How does a protein grip a surface where greasy side chains sit among charged ones? This site on aminopyrimidine aminohydrolase, from Paenibacillaceae, mixes leucines and aromatic rings with glutamates and arginines, across helices and loops. A binder must cover the former without stranding the latter away from water. Ours is a nanobody, and every structure and change in binding here comes from a computer model's assessment of the interface, not from experiment.

Target: MTKFTDRLHEAAYTIWQASHKHPFLTELRDGTLAAERFAFYMKQDYTYLKEYAKVFAYGSIKARDLTTMGMFAKLLDSTLNMEMELHRQYAERLGIPRQELEETKPAPVTSAYTSYLLTAASAGSLAELTAALLPCTWSYCEIGAAMAAYPGARSHPFYGEWVEMYASAEFAQLNEWCMELMNRLAEGLPEGELAVLTERFVTASRFEYLFWEMAYRMEEWPV

Starting nanobody: QVQLQESGGGLVQAGGSLRLSCAASGSSSSFAIMDWDRQAPGKQRELVATIYVLGRTKYADSVKGRFTISRDNAKNTVYLQMNSLKPEDTAVYYCNAETMRVRGPPENYWGQGTQVTVSS

Here is the predicted structure of the unmutated complex.
């Protein structure tokens, strides 16, 4: 049987291929990414993750059973204390003061993406919330796995820790749970509702691509 | 594999200037942190200056305003411009490079040192 997540992956296929080939990621993989571009990315991603964690809080509120509620709490905790800890460590190694990291203002793409996610999370069903959040966890898992297979990327003295985080079994387990939840929530839904979920997933996938573009160009507010 | 080579030391009169260089070889990537330390005879080694890959710097109080650390990431080279030198700056100066590794044991590499002697 075709899982709904298979349909979602197919719907975003071209977008995800563009992300995999983005120069930010290929240069990170090769170890040639300029530290300034990575620093900009780290600061914006840190700011993004503060808001992304709130999506998991909404997931806990909207959960209809204690197991689902508890897993959203684990996702929130993992974001704040595992993933964002990596960002804090990278900032330290780059010489970015902790206050500067904490006070980073969202760039236009970061602001738009987090607003999109929080609107879907606050106003939408649990299924819509899950469809919107899924490209972030799933595309990073796919990218991490691909990079881990590339010679030298995983062992790179600086960028290798980024690859290791997103190729890790721990990150993959969290993503697998999100995919399983998406398939459960989609079960029995009419095609009209599945189309809405697909649109959420595709739009979030576009924001993932724009995030790489923003990071590579170090795009701030023009005014 | 990674090797650090200091240069630029020597004898100089008080009030003079020297520029130290330290080139790293055997690494394909930039280092997160590069430092200059010094050790005077009979004294403990002290950290003199630090520079991060993005250019943020820190200085020991004893050299602040007189010494300037800089780096060229493309060449994996760190510099120490030492102005208004004093006899108490006389020491062997060592460079250190710390890898960008974020988790696990830090990897640090040290140079052999270069002698700086400031005469009165």
């Amino acid at each position: 049987m075709t899982k709904f997540t298979d349909r979602l992956h197919e719907a975003a296929y071209t977008i995800w291929q563009a992300s995999h080939k983005h120069p930010f990621l290929t240069e990170l993989r090769d170890g040639t990414l300029a530290a300034e571009r990575f620093a900009f990315y780290m600061k914006q991603d840190y700011t993004y993750l503060k808001e992304y964690a709130k999506v998991f809080a909404y997931g806990s509120i909207k959960a209809r059973d204690l197991t689902t509620m508890g897993m959203f709490a684990k996702l929130l905790d993992s974001t704040l204390n595992m993933e964002m800890e990596l960002h804090r460590q990278y900032a330290e190694r780059l010489g970015i003061p902790r206050q500067e990291l904490e006070e980073t203002k969202p760039a236009p793409v970061t602001s738009a993406y987090t607003s999109y996610l929080l609107t879907a999370a606050s106003a939408g069903s649990l299924a819509e919330l899950t469809a919107a959040l899924l490209p972030c966890t799933w595309s990073y898992c796919e990218i991490g796995a691909a990079m881990a297979a590339y010679p030298g990327a995983r062992s790179h003295p600086f960028y290798g820790e980024w690859v290791e985080m997103y190729a890790s079994a721990e990150f993959a387990q969290l993503n697998e749970w999100c995919m399983e939840l998406m398939n459960r929530l989609a079960e029995g839904l009419p095609e009209g509702e599945l189309a809405v979920l697909t649109e959420r997933f595709v739009t979030a996938s576009r924001f993932e691509y724009l995030f790489w573009e923003m990071a590579y160009r170090m795009e701030e507010w023009p005014v | 594999q990674v090797q650090l080579q200091e240069s630029g030391g020597g004898l100089v009169q008080a009030g003079g200037s020297l520029r130290l260089s330290c080139a790293a070889s055997g690494s394909s990537s930039s280092f997160a942190i590069m430092d200059w330390d010094r050790q005077a005879p009979g004294k403990q080694r002290e950290l003199v200056a630090t520079i991060y890959v993005l250019g943020r710097t820190k200085y020991a109080d004893s050299v602040k305003g007189r010494f300037t650390i800089s780096r060229d990431n493309a060449k994996n080279t760190v510099y120490l411009q030492m102005n208004s030198l004093k006899p108490e700056d006389t020491a062997v100066y060592y460079c250190n490079a710390e890898t960008m590794r974020v988790r696990g044991p830090p990897e640090n590499y040290w140079g052999q040192g270069t002698q700086v002697t400031v005469s009165s």

Numbering runs sequentially along each chain, not by an antibody scheme. Each mutant is built on, and compared with, the baseline: the best design so far.

## Mutant 1

We begin in CDR3 with p.Arg101Lys/p.Val102Ala, and predicted affinity is essentially unchanged. Val102 packs against the target's Gln89, Tyr90, Phe158 and Glu161, whereas alanine only grazes Glu161 and its surroundings. Position 101 stays peripheral. Binder Phe31 gains contacts around target Phe158, perhaps offsetting the lost packing. We keep neither substitution.

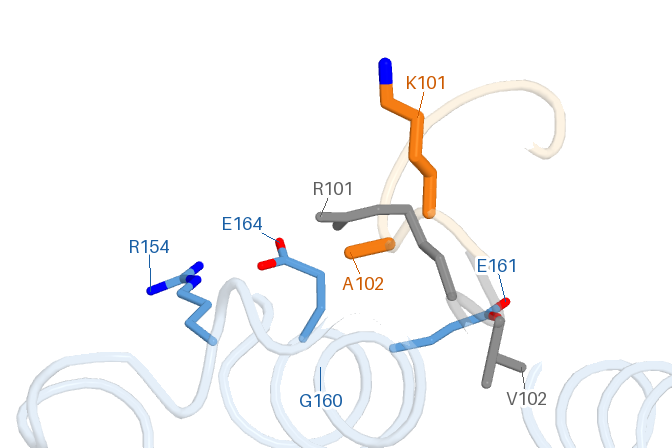
The p.Arg101Lys/p.Val102Ala mutant, with the old binder overlaid on the new pose, shows old side chains in gray, new ones in orange, and target Arg154, Gly160, Glu161 and Glu164 in blue. Here and below, any dashes link polar atoms that lie close in one sampled model; the text goes by what most predictions agree on, which may be fewer bonds.

## Mutant 2

With p.Arg103Leu, predicted affinity falls sharply. In the baseline, this CDR3 arginine rests against target Glu161; with leucine, the model cannot place the nanobody reliably. A purely hydrocarbon side chain may be a poor neighbor for that carboxylate.

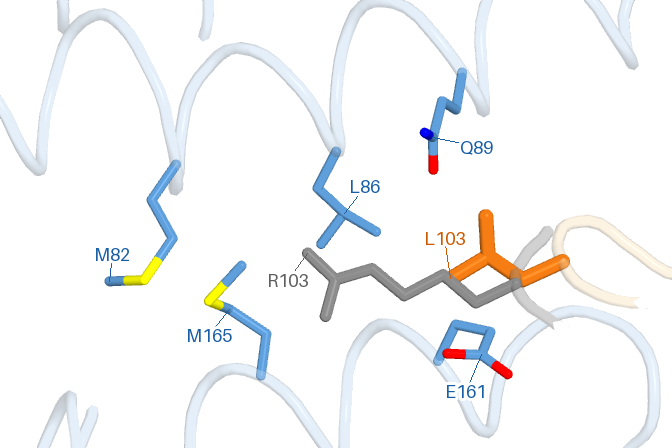
The p.Arg103Leu substitution is shown with target Met82, Leu86, Gln89, Glu161 and Met165.

## Mutant 3

In CDR2, p.Arg56Phe ranks worse. Arginine lies against target Pro97, and phenylalanine leaves the binding geometry uncertain. Aromatic rings often stack well on proline, but this loop may prefer a flexible, polar partner.

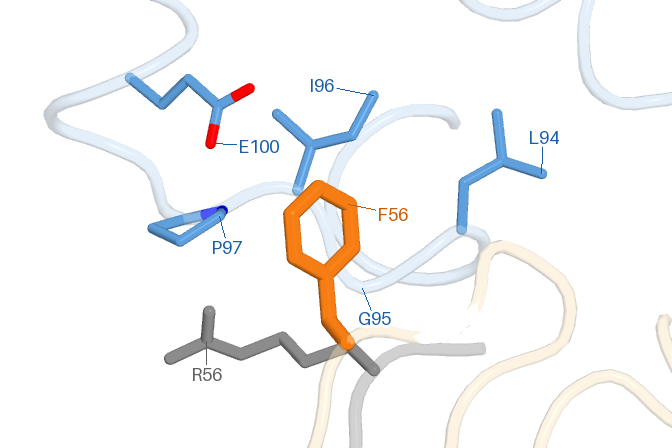
Here p.Arg56Phe appears beside target Leu94 through Pro97, and target Glu100.

## Mutant 4

Also in CDR2, p.Val53Ile leaves predicted affinity about level. Valine touches target Ala35 and Leu94, while isoleucine retains only Ala35. The extra carbon brings no evident benefit, so the baseline stands.

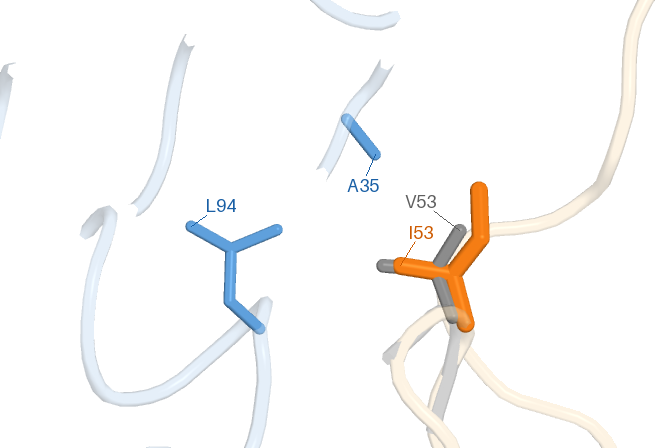
Target Ala35 and Leu94 accompany p.Val53Ile.

## Mutant 5

The p.Arg103Asn mutant ranks alongside the baseline, which we retain. Asparagine gives up the contact with target Glu161 and finds no lasting replacement. Compared with leucine, this suggests that polarity matters more here than positive charge.

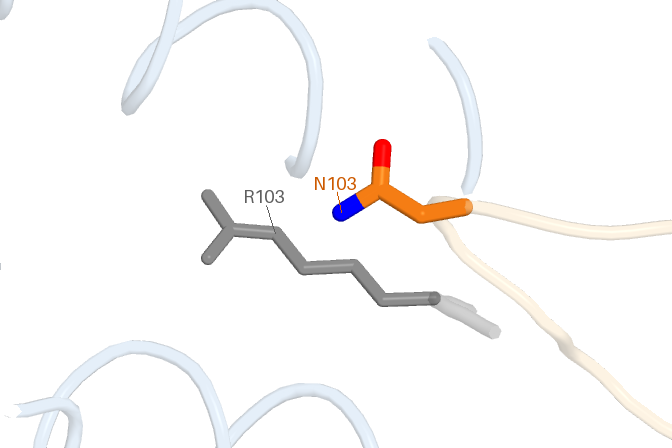
The old binder is overlaid on the p.Arg103Asn pose, with no target residue near enough to draw.

## Mutant 6

Together, p.Leu54Phe/p.Val102Ile are expected to reduce affinity greatly. CDR2's Leu54 normally nestles among target Ala35, Glu36, Ala39, Leu94 and Ile96, while Val102 lies against Tyr90 and its neighbors. With both enlarged, no dependable pose emerges. Crowding is plausible, but either substitution could be responsible.

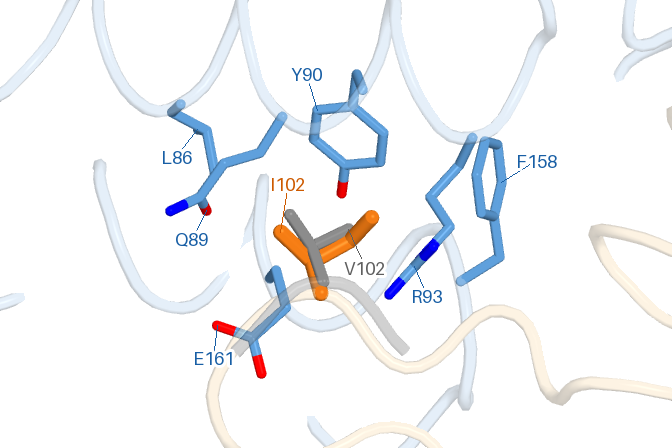
The p.Val102Ile substitution is drawn with target Leu86, Gln89, Tyr90, Arg93, Phe158 and Glu161.

## Mutant 7

In CDR1, p.Ile33Phe makes little difference to predicted affinity. Isoleucine only brushes target Arg93, and phenylalanine makes no persistent contact, so there seems little to lose. Ile33 stays.

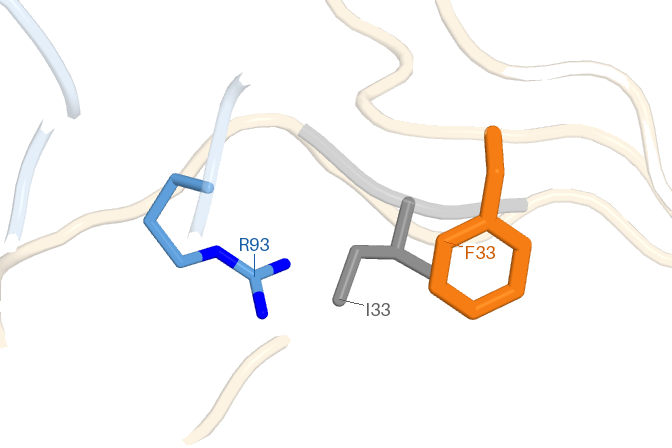
Target Arg93 is shown with p.Ile33Phe.

## Mutant 8

Predicted affinity decreases steeply with p.Leu54Phe/p.Glu98Pro. Besides altering Leu54's hydrophobic fit, this removes the CDR3 carboxylate that forms a salt bridge with target Arg93, and the model settles on no trustworthy arrangement. Phe54 now features in both badly ranked pairs, which is suspicious, but it is never tested alone.

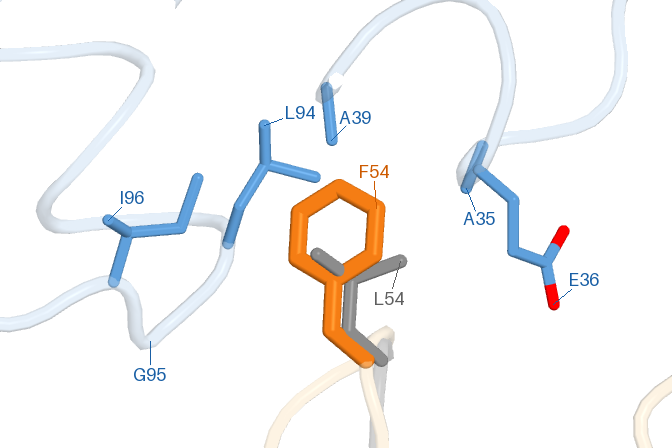
Overlaid on the earlier pose, p.Leu54Phe appears with target Ala35, Glu36, Ala39, Leu94, Gly95 and Ile96.

## Mutant 9

On its own, p.Val102Gln ranks far worse. Valine's packing against target Tyr90 and Phe158 gives way to an unresolved pose. Glutamine is longer and polar, and probably fits poorly against those rings. Alanine's tolerance in mutant 1 is consistent with a preference for something small.

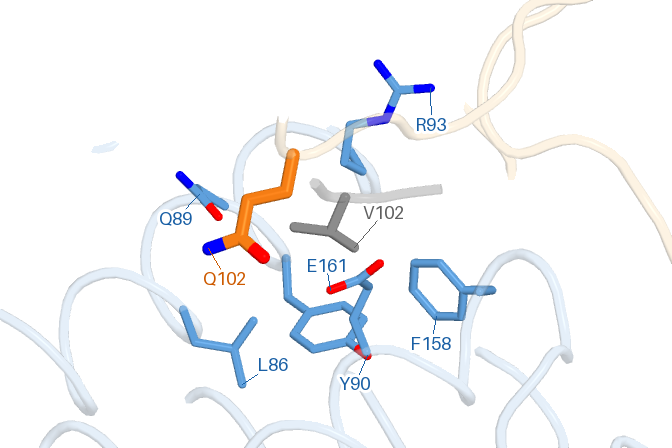
Overlaid on the earlier pose, p.Val102Gln appears with target Leu86, Gln89, Tyr90, Arg93, Phe158 and Glu161.

## Mutant 10

With p.Val53Ile/p.Gly104Arg, predicted affinity rises. Ile53 again touches target Ala35. In CDR3, Gly104 has no stable contact, but Arg104 hydrogen-bonds through its backbone to target Glu161, as binder residues 102 and 103 now do too. Since p.Val53Ile alone is neutral, arginine is the likelier contributor, perhaps by steadying the loop. Both substitutions enter the baseline.

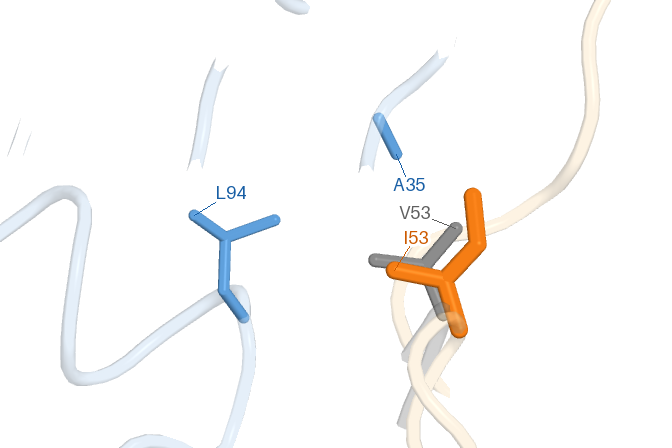
The p.Val53Ile half of the pair is shown with target Ala35 and Leu94.

## Mutant 11

Next, p.Arg101Gly is expected to enhance affinity. This position's backbone hydrogen bond switches from target Arg93 to Glu161. Meanwhile, binder Arg104 gains packing on Glu161 and a hydrogen bond to the backbone of target Arg154. Glycine's flexibility may let CDR3 seat itself better, and we carry it forward.

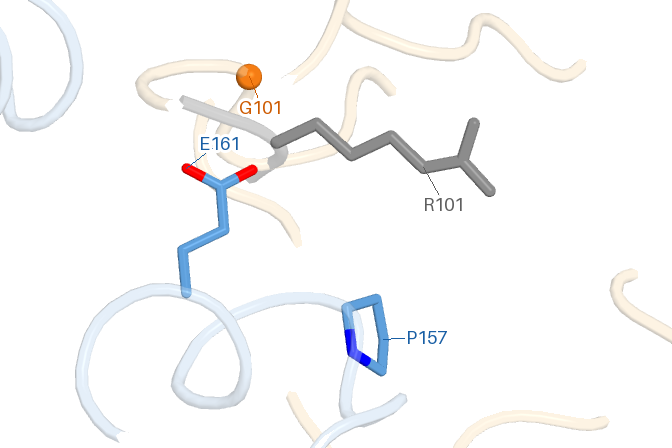
Target Pro157 and Glu161 are drawn beside p.Arg101Gly.

## Mutant 12

Predicted affinity falls with p.Met100Glu. This CDR3 methionine packs against target Tyr90, Arg93 and Phe158, and its backbone hydrogen-bonds to Arg93 and Pro157. Glutamate merely skims Arg93 and Pro157. Even near an arginine, a charge seems a poor exchange for hydrophobic packing, so Met100 remains.

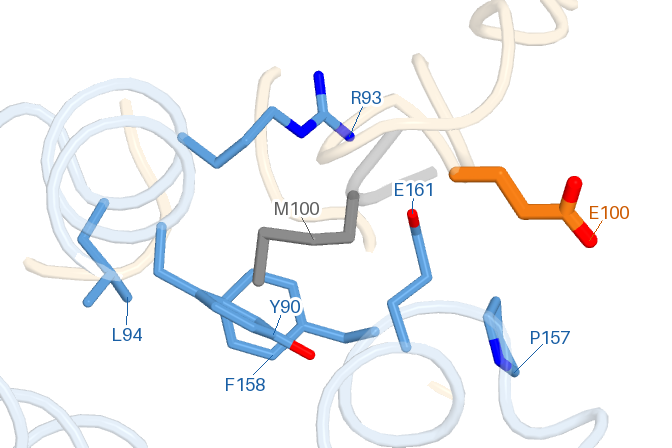
The p.Met100Glu substitution appears with target Tyr90, Arg93, Leu94, Pro157, Phe158 and Glu161.

## Mutant 13

For p.Arg104Pro, predicted affinity decreases dramatically. By now Arg104 forms salt bridges with target Glu161 and Glu164, besides bonding to Arg154's backbone. Proline holds none of these, and the pose shifts. It lacks both the charge and a backbone NH, and either loss could matter.

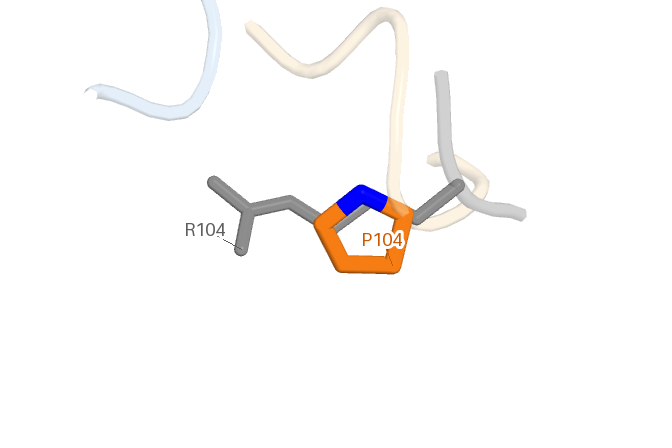
The old binder is overlaid on the p.Arg104Pro pose, with no target residue within drawing range.

## Mutant 14

The p.Asn108Ser mutant ranks better and becomes the baseline. Neither side chain at this CDR3 position steadily touches the target. Elsewhere, binder Met100 gains target Leu94 and binder Pro106 gains target Arg93, while Arg104's salt bridge to Glu161 is among the contacts lost. The effect may be indirect, but the contacts do not explain it.

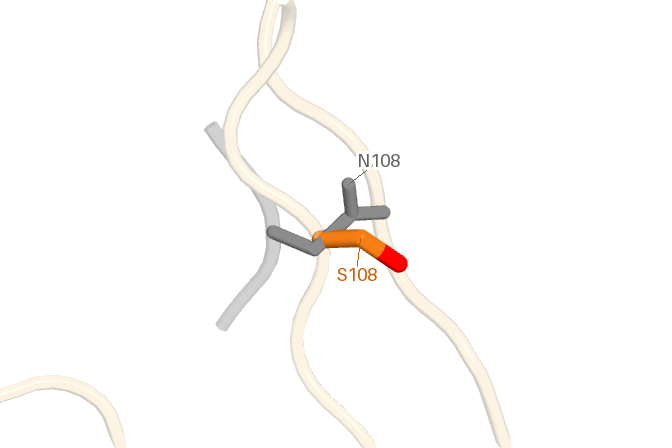
The p.Asn108Ser substitution is shown with no target residue close enough to include.

## The resulting design

The best design overall carries p.Val53Ile/p.Arg101Gly/p.Gly104Arg/p.Asn108Ser. Its predicted affinity is far above the start's, and its interface is modelled with confidence.

Final nanobody: QVQLQESGGGLVQAGGSLRLSCAASGSSSSFAIMDWDRQAPGKQRELVATIYILGRTKYADSVKGRFTISRDNAKNTVYLQMNSLKPEDTAVYYCNAETMGVRRPPESYWGQGTQVTVSS

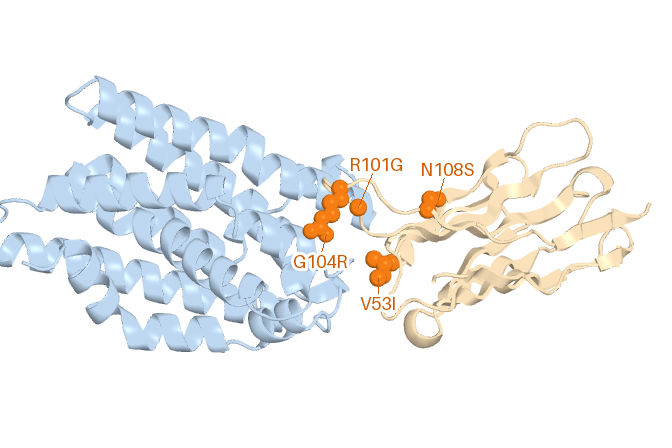
The final complex shows the target in pale blue, the binder in pale orange, and side chains that differ from the start as orange spheres.

So what does this target want? The predictions favor a hydrophobic center with polar anchors. In CDR3, that means a flexible, nonpolar Met100 against target Tyr90, Leu94 and Phe158, and a compact Val102 against Gln89 and Tyr90. In CDR2, valine or isoleucine suits position 53, and Leu54 fits between target Ala35 and Ile96.

Around that center, binder Glu98 pairs with target Arg93, and Arg104 with target Glu164, while the binder backbone from 102 to 104 grips target Glu161. The model also prefers glycine at 101, serine at 108 and polar residues at 56 and 103. It disfavors phenylalanine at 56, glutamate at 100, glutamine at 102, leucine at 103 and proline at 104. Phe54, Pro98 and Ile102 also warrant caution, though the evidence against them comes only from paired substitutions.